Researcher: The binder covers a largely helical surface, with adjoining loops, on the ribonuclease P protein component from Desulfosarcina ovata.

The target sequence is: MKEYSFKKHERLKKSKEYNALSKHGKRYHEADFIIIYKKNNELNNRLGITVSKKVGNAVKRNRIKRIIREYFRNNKILLPLKLDINIIAKKTARSIDSIEIGKQISRCLMSIGNSNNRKQ

The starting design, a 90-residue minibinder, is: SEEEFQMEITLQFFDMYIKKAEKAIESDEKISEEEYKELAELLKTQIKVAKKFIKKAKKKGQKKYAKQLAKKLKQFIKLLKKLIKKYKKQ

How do the two meet?

Modeller: The binder's first helix lies along the target's Tyr71, Asn75, Leu78 and the stretch from Gly102 to Ser115, while its second reaches Ile77 and Arg118. All structures and binding changes here are computed predictions, with no laboratory measurement.

Researcher: The first candidate is I9F+T10Q+E38N. Binder Ile9 rests against target Tyr71 and Ser106, while Thr10 grazes target Leu78 and Glu38 grazes Asn117. Do these mutations tend to improve or spoil predicted binding?

Modeller: They tend to spoil it. Phe9 meets target Asn75, Ser106, Leu109 and Met110, Gln10 hydrogen-bonds to Asn75, and Asn38 has no lasting contact. Binder Gln6 switches its hydrogen bond from Asn75 to Asn74. The larger side chains may disturb the fit, but no mutation can be singled out.

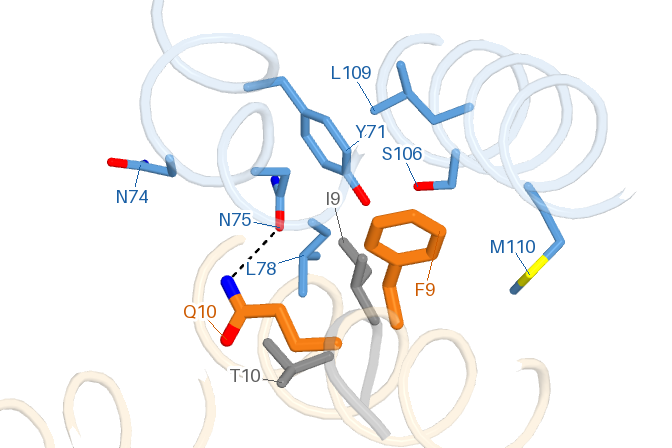
I9F and T10Q near target Tyr71, Asn75 and Met110, with old side chains gray, new ones orange and target residues blue. Here and below, any dashes link polar atoms that lie close in one sampled model; the text goes by what most predictions agree on, which may be fewer bonds.

Researcher: Binder Met16 lies against target Met110, Gly113 and Asn114. Does M16A weaken predicted binding?

Modeller: Yes, greatly. Ala16 only brushes Gly113 and Asn114, and binder Tyr17 loses Gly113. A methyl group probably cannot cover the surface that the long, flexible methionine does.

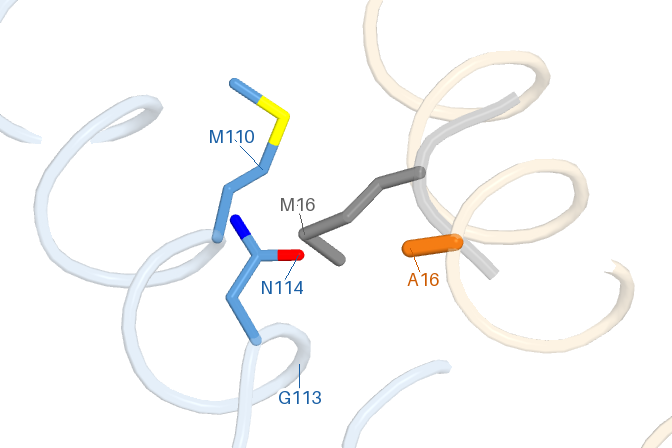
M16A beside target Met110, Gly113 and Asn114.

Researcher: Take T10V+K51P+F53L. Binder Thr10 grazes target Leu78, Lys51 has no regular partner, and Phe53 sits against target Ile77. Is complex formation predicted to be favoured or disfavoured?

Modeller: Neither, so the starting design remains the current lead. Val10 still grazes Leu78, Pro51 stays clear, and Leu53 only skims Ile77 and Leu78. Binder Leu42 and Thr45 gain contact with target Pro80, perhaps offsetting the smaller side chain at 53.

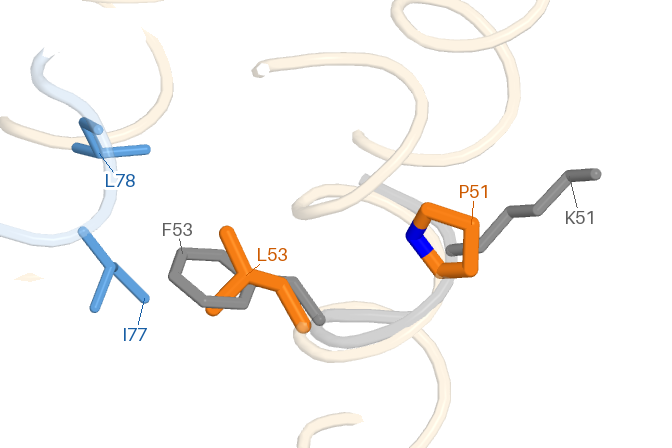
F53L and K51P, with target Ile77 and Leu78.

Researcher: Binder Lys20 hydrogen-bonds to the target backbone at Gly113 and Ser115. Does K20H improve or spoil modelled binding?

Modeller: It spoils it badly, leaving no reliable placement for the binder. Lysine's long, charged side chain suits the exposed carbonyls at a helix end, and the shorter, mostly neutral histidine probably cannot stand in.

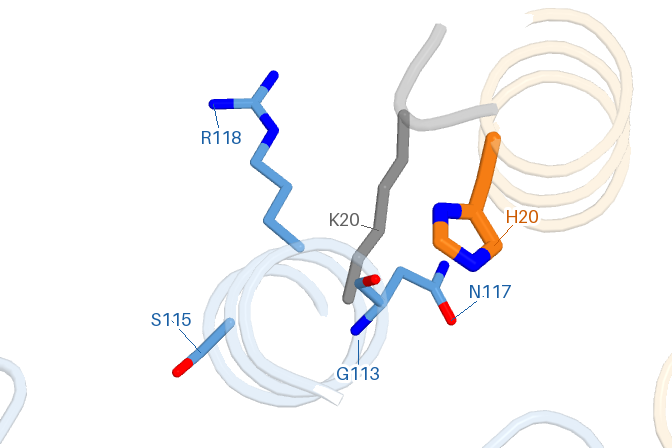
K20H near target Gly113, Ser115 and Asn117.

Researcher: In F13V+F14M+E35T, binder Phe13 starts against target Asn75, Leu78, Leu109 and Met110, Phe14 against Leu78, and Glu35 against Arg118. Does the combination weaken predicted binding?

Modeller: Yes, severely, and the arrangement of the complex becomes uncertain. Removing aromatic rings from this hydrophobic patch is a plausible cause, though the lost negative charge near Arg118 could also matter.

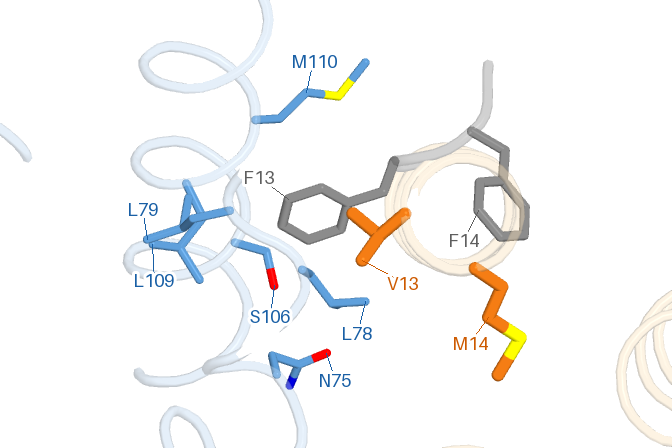
F13V and F14M by target Asn75, Leu78, Leu109 and Met110.

Researcher: Next is M16Q+Y17F+K52R. Binder Met16 covers target Met110, Gly113 and Asn114. Tyr17 touches Gly113 and hydrogen-bonds to Leu78's backbone, and Lys52 brushes target Ile77. Is the modelled complex favoured or disfavoured?

Modeller: Strongly disfavoured, with no dependable binding geometry. Glutamine makes position 16 polar, and phenylalanine lacks tyrosine's hydrogen-bonding hydroxyl. Either could be costly, and their effects cannot be separated from Arg52's.

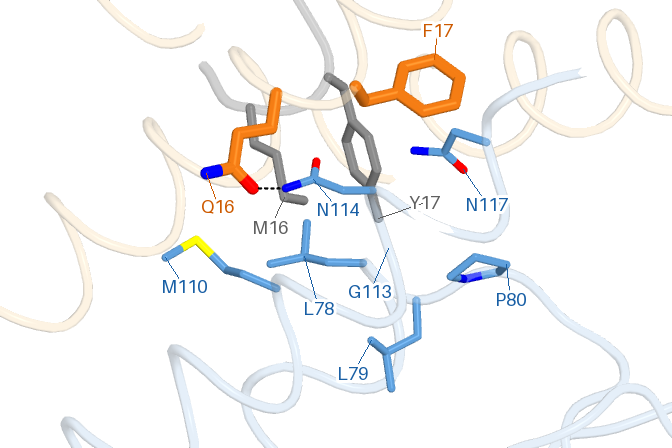
M16Q and Y17F near target Leu78, Met110, Gly113 and Asn114.

Researcher: Binder Val49, in the second helix, contacts target Ile77. Does V49F tend to improve or spoil predicted binding?

Modeller: It spoils it by a wide margin, and the binder finds no convincing position. The ring is probably too bulky for the space beside Ile77.

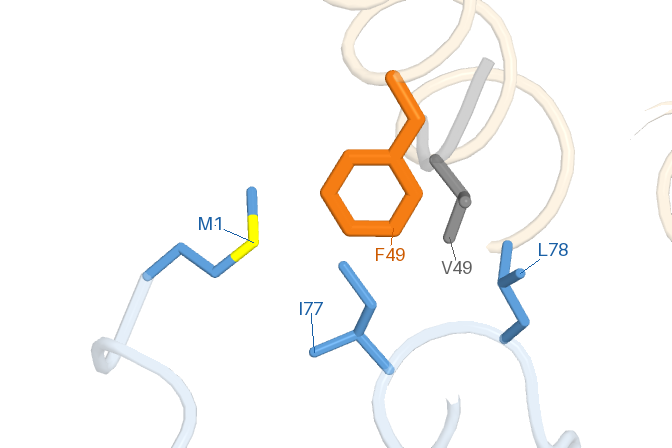
V49F next to target Ile77 and Leu78.

Researcher: On the same helix, binder Gln46 only just reaches target Leu78. Does Q46M weaken predicted binding?

Modeller: No, it strengthens it, and this candidate becomes the current lead. Met46 settles against Leu78. A nonpolar side chain of similar length likely suits the leucine better than a polar amide does.

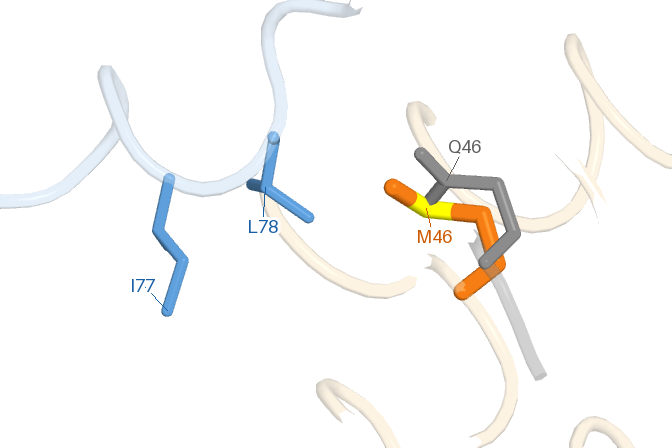
Q46M beside target Ile77 and Leu78.

Researcher: Binder Glu29 is in a loop, without sustained target contact. Is complex formation predicted to be favoured or disfavoured by E29K?

Modeller: Neither, and the current lead stays. Lys29 also finds no partner, so the reversed charge is probably too remote to matter.

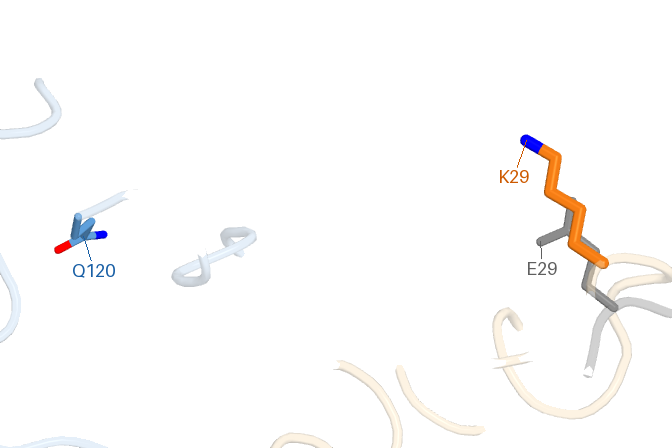
E29K, with target Gln120.

Researcher: Binder Glu41, in the second helix, makes no consistent target contact. Does E41I improve or spoil modelled binding?

Modeller: It seems to do neither, and is not kept. Ile41 stays off the target too, so its hydrophobic surface presumably has nothing there to bury against.

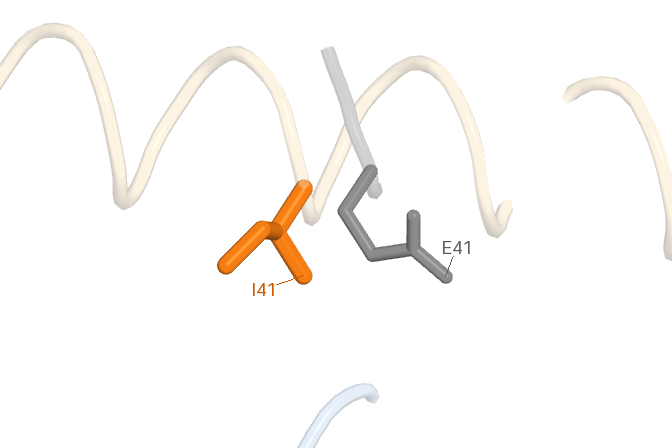
E41I, with no target residue close enough to draw.

Researcher: Binder Gln6 hydrogen-bonds to target Asn75. Does Q6E weaken predicted binding?

Modeller: Yes, sharply. Glu6 holds no stable contact, and elsewhere binder Phe5 loses target Tyr71 and Lys20 loses its bond to Ser115. Glutamate has nearly glutamine's shape but cannot donate a hydrogen bond, which may explain the loss.

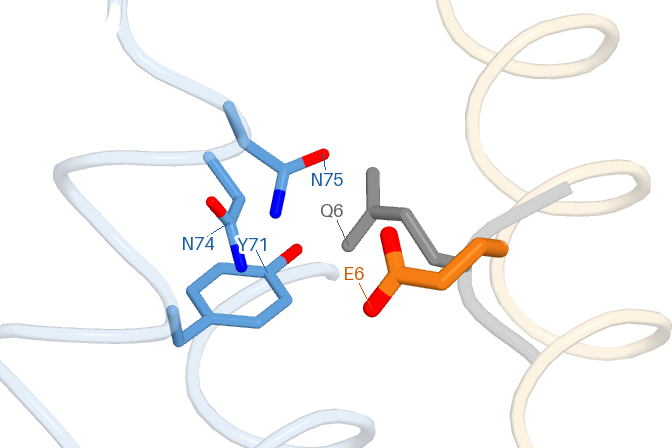
Q6E near target Tyr71, Asn74 and Asn75.

Researcher: Consider A24V+E29S+E38K. Binder Ala24 and Glu29 have no regular target partners, while Glu38 skims target Asn117 and Arg118. Is the modelled complex favoured or disfavoured?

Modeller: Disfavoured. None of the new residues keeps a target contact. Lys38 puts a positive charge near Arg118, so repulsion is plausible, although the other mutations may contribute.

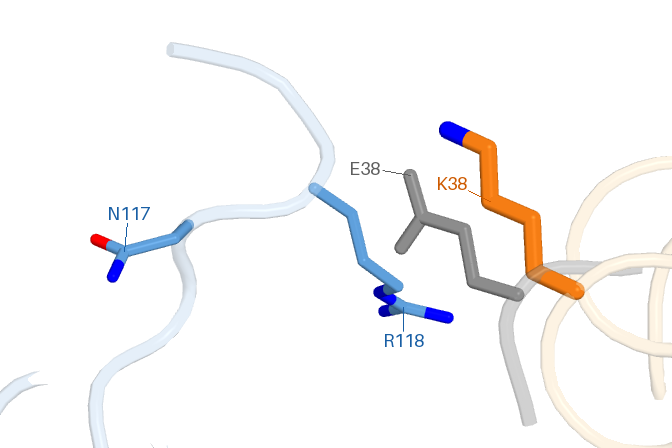
E38K near target Asn117 and Arg118.

Researcher: In K37E+V49A+K52V, binder Lys37 starts without a lasting contact, Val49 rests on target Ile77, and Lys52 brushes it. Do these tend to improve or spoil predicted binding?

Modeller: They tend to improve it, and join Q46M in the current lead. Ala49 and Val52 both contact Ile77, while Glu37 stays clear. Binder Glu2 gains a hydrogen bond to target Ser98, Phe5 reaches Ile99, and Lys20 bonds to Asn114's backbone, though Met16 loses Gly113. Compact nonpolar side chains may let the binder seat better around Ile77, but the credit belongs to the set.

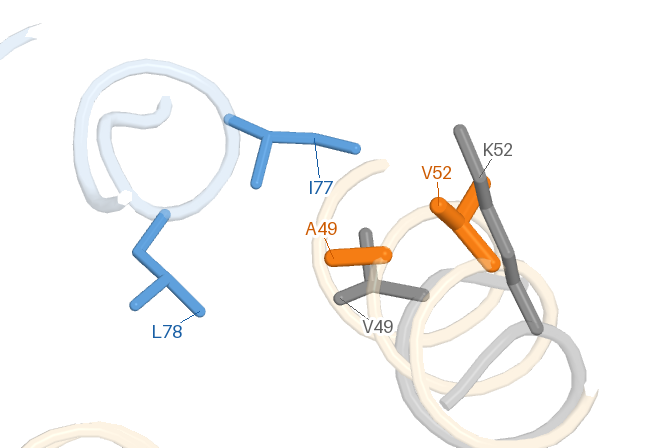
V49A and K52V beside target Ile77 and Leu78.

Researcher: Binder Ala49 now touches target Ile77. Does A49D weaken predicted binding?

Modeller: Yes, by a lot. Asp49 still contacts Ile77, but binder Phe5 loses target Tyr71, Ile9 loses Ser106, and Lys20 loses its bond to Asn114. Pressing a charge against a hydrocarbon side chain is probably costly. Alongside V49F, this suggests position 49 should be small and nonpolar.

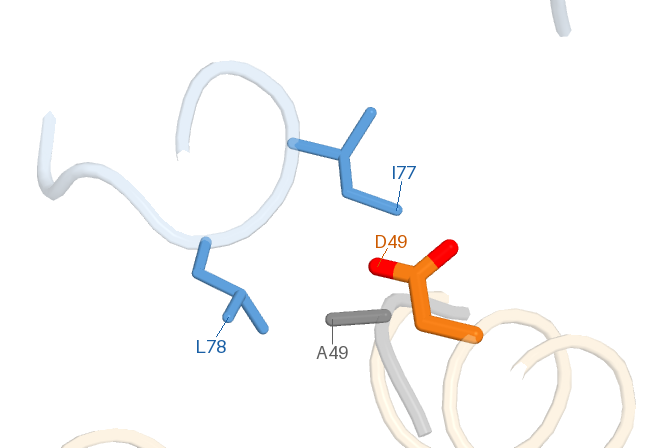
A49D against target Ile77, with Leu78 nearby.

Researcher: Binder Lys58 has no persistent target contact. Is complex formation predicted to be favoured or disfavoured by K58L?

Modeller: Neither, so the current lead stands. Binder Phe13 picks up target Asn75, but Leu58 remains outside the interface, which likely explains the indifference.

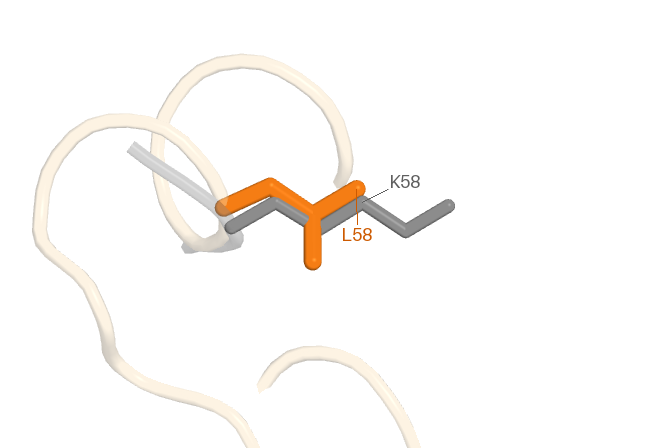
K58L, with no target residue near enough to show.

Researcher: Take T10V+E38S+Y65F. Binder Thr10 now sits against target Leu78, Glu38 grazes Asn116 and Arg118, and Tyr65, in the third helix, is off the interface. Do they improve or spoil modelled binding?

Modeller: They spoil it. Val10 only skims Leu78, Ser38 brushes target Asn117 and Arg118, and Phe65 stays away. Binder Phe5 also loses target Ile99. Looser packing at 10 or the missing charge at 38 could be responsible.

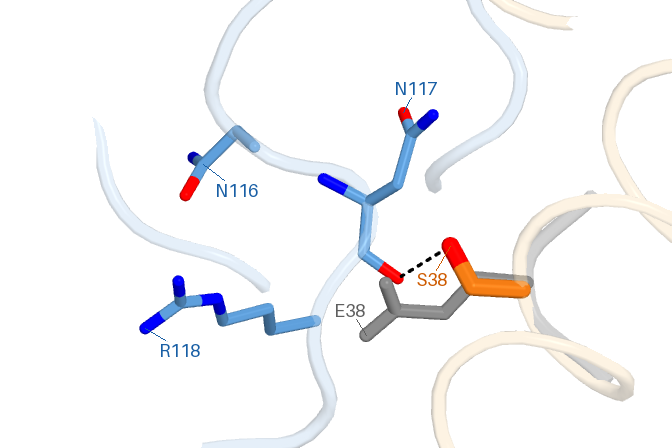
E38S near target Asn116, Asn117 and Arg118.

Researcher: In T10V+E41I+L42M, binder Thr10 starts against target Leu78, Glu41 now grazes target Pro80, and Leu42 rests on Pro80. Does this weaken predicted binding?

Modeller: Yes, it does. Val10 loosens from Leu78, while Ile41 and Met42 keep their predecessors' contacts. Binder Tyr17 gains Pro80, but Phe5 loses target Ile99 and Lys20 its bond to Asn114. T10V and E41I each appear in neutral candidates on earlier leads, so the cause is unclear.

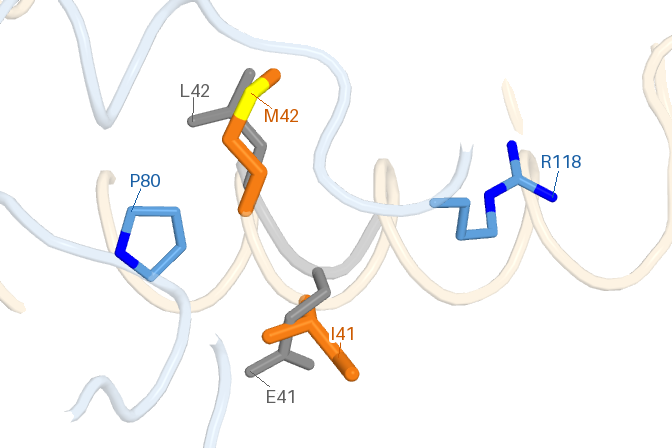
L42M and E41I, with target Pro80 and Arg118.

Researcher: Binder Glu38 lightly touches target Asn116 and Arg118. Is the modelled complex favoured or disfavoured by E38S alone?

Modeller: Strongly disfavoured. Ser38 has no lasting contact, and far away binder Glu2 loses its bond to target Ser98 and Phe5 loses Ile99. Every candidate that replaces Glu38 fares worse, suggesting attraction to the target's basic tail, which includes Arg118 and Lys119. The contacts do not explain why the loss is milder alongside T10V and Y65F.

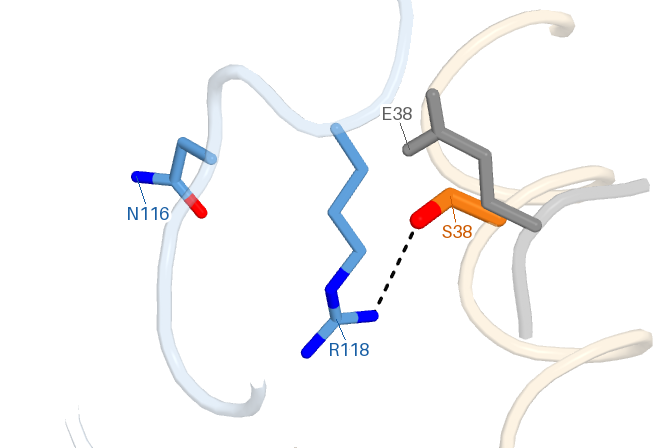
E38S beside target Asn116 and Arg118.

Researcher: Which design is best overall?

Modeller: The one carrying K37E+Q46M+V49A+K52V. It is predicted to bind far better than the start, with a confidently modelled interface that includes a salt bridge from binder Glu34 to target Lys119.

Its sequence is: SEEEFQMEITLQFFDMYIKKAEKAIESDEKISEEEYEELAELLKTMIKAAKVFIKKAKKKGQKKYAKQLAKKLKQFIKLLKKLIKKYKKQ

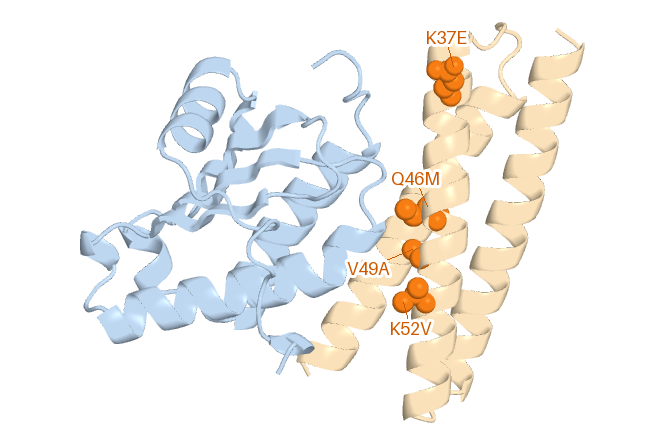
The whole final complex, with the target pale blue, the binder pale orange and side chains that differ from the start as orange spheres.

Researcher: What does this target want from a binder?

Modeller: The predictions favour broad hydrophobic coverage from the first helix. Binder Phe5 and Ile9 cover the target around Tyr71 and Ser106, Phe13 and Phe14 meet Leu78, and the long side chain of Met16 lies over Met110 and Asn114. Polar anchors accompany them: Gln6's amide at target Asn75, and Tyr17's hydroxyl and Lys20's amine at the target backbone. Support from single mutations is clearest for 6, 16 and 20.

On the second helix, they favour methionine at 46 against target Leu78, a small nonpolar residue at 49 with Val52 and Phe53 around Ile77, and glutamate at 38 near the basic tail. They argue against bulk or negative charge at 49, shortening 16 or 20, making 6 acidic, and removing the acid at 38. Single mutations away from the interface, at 29, 41 and 58, bring no predicted gain.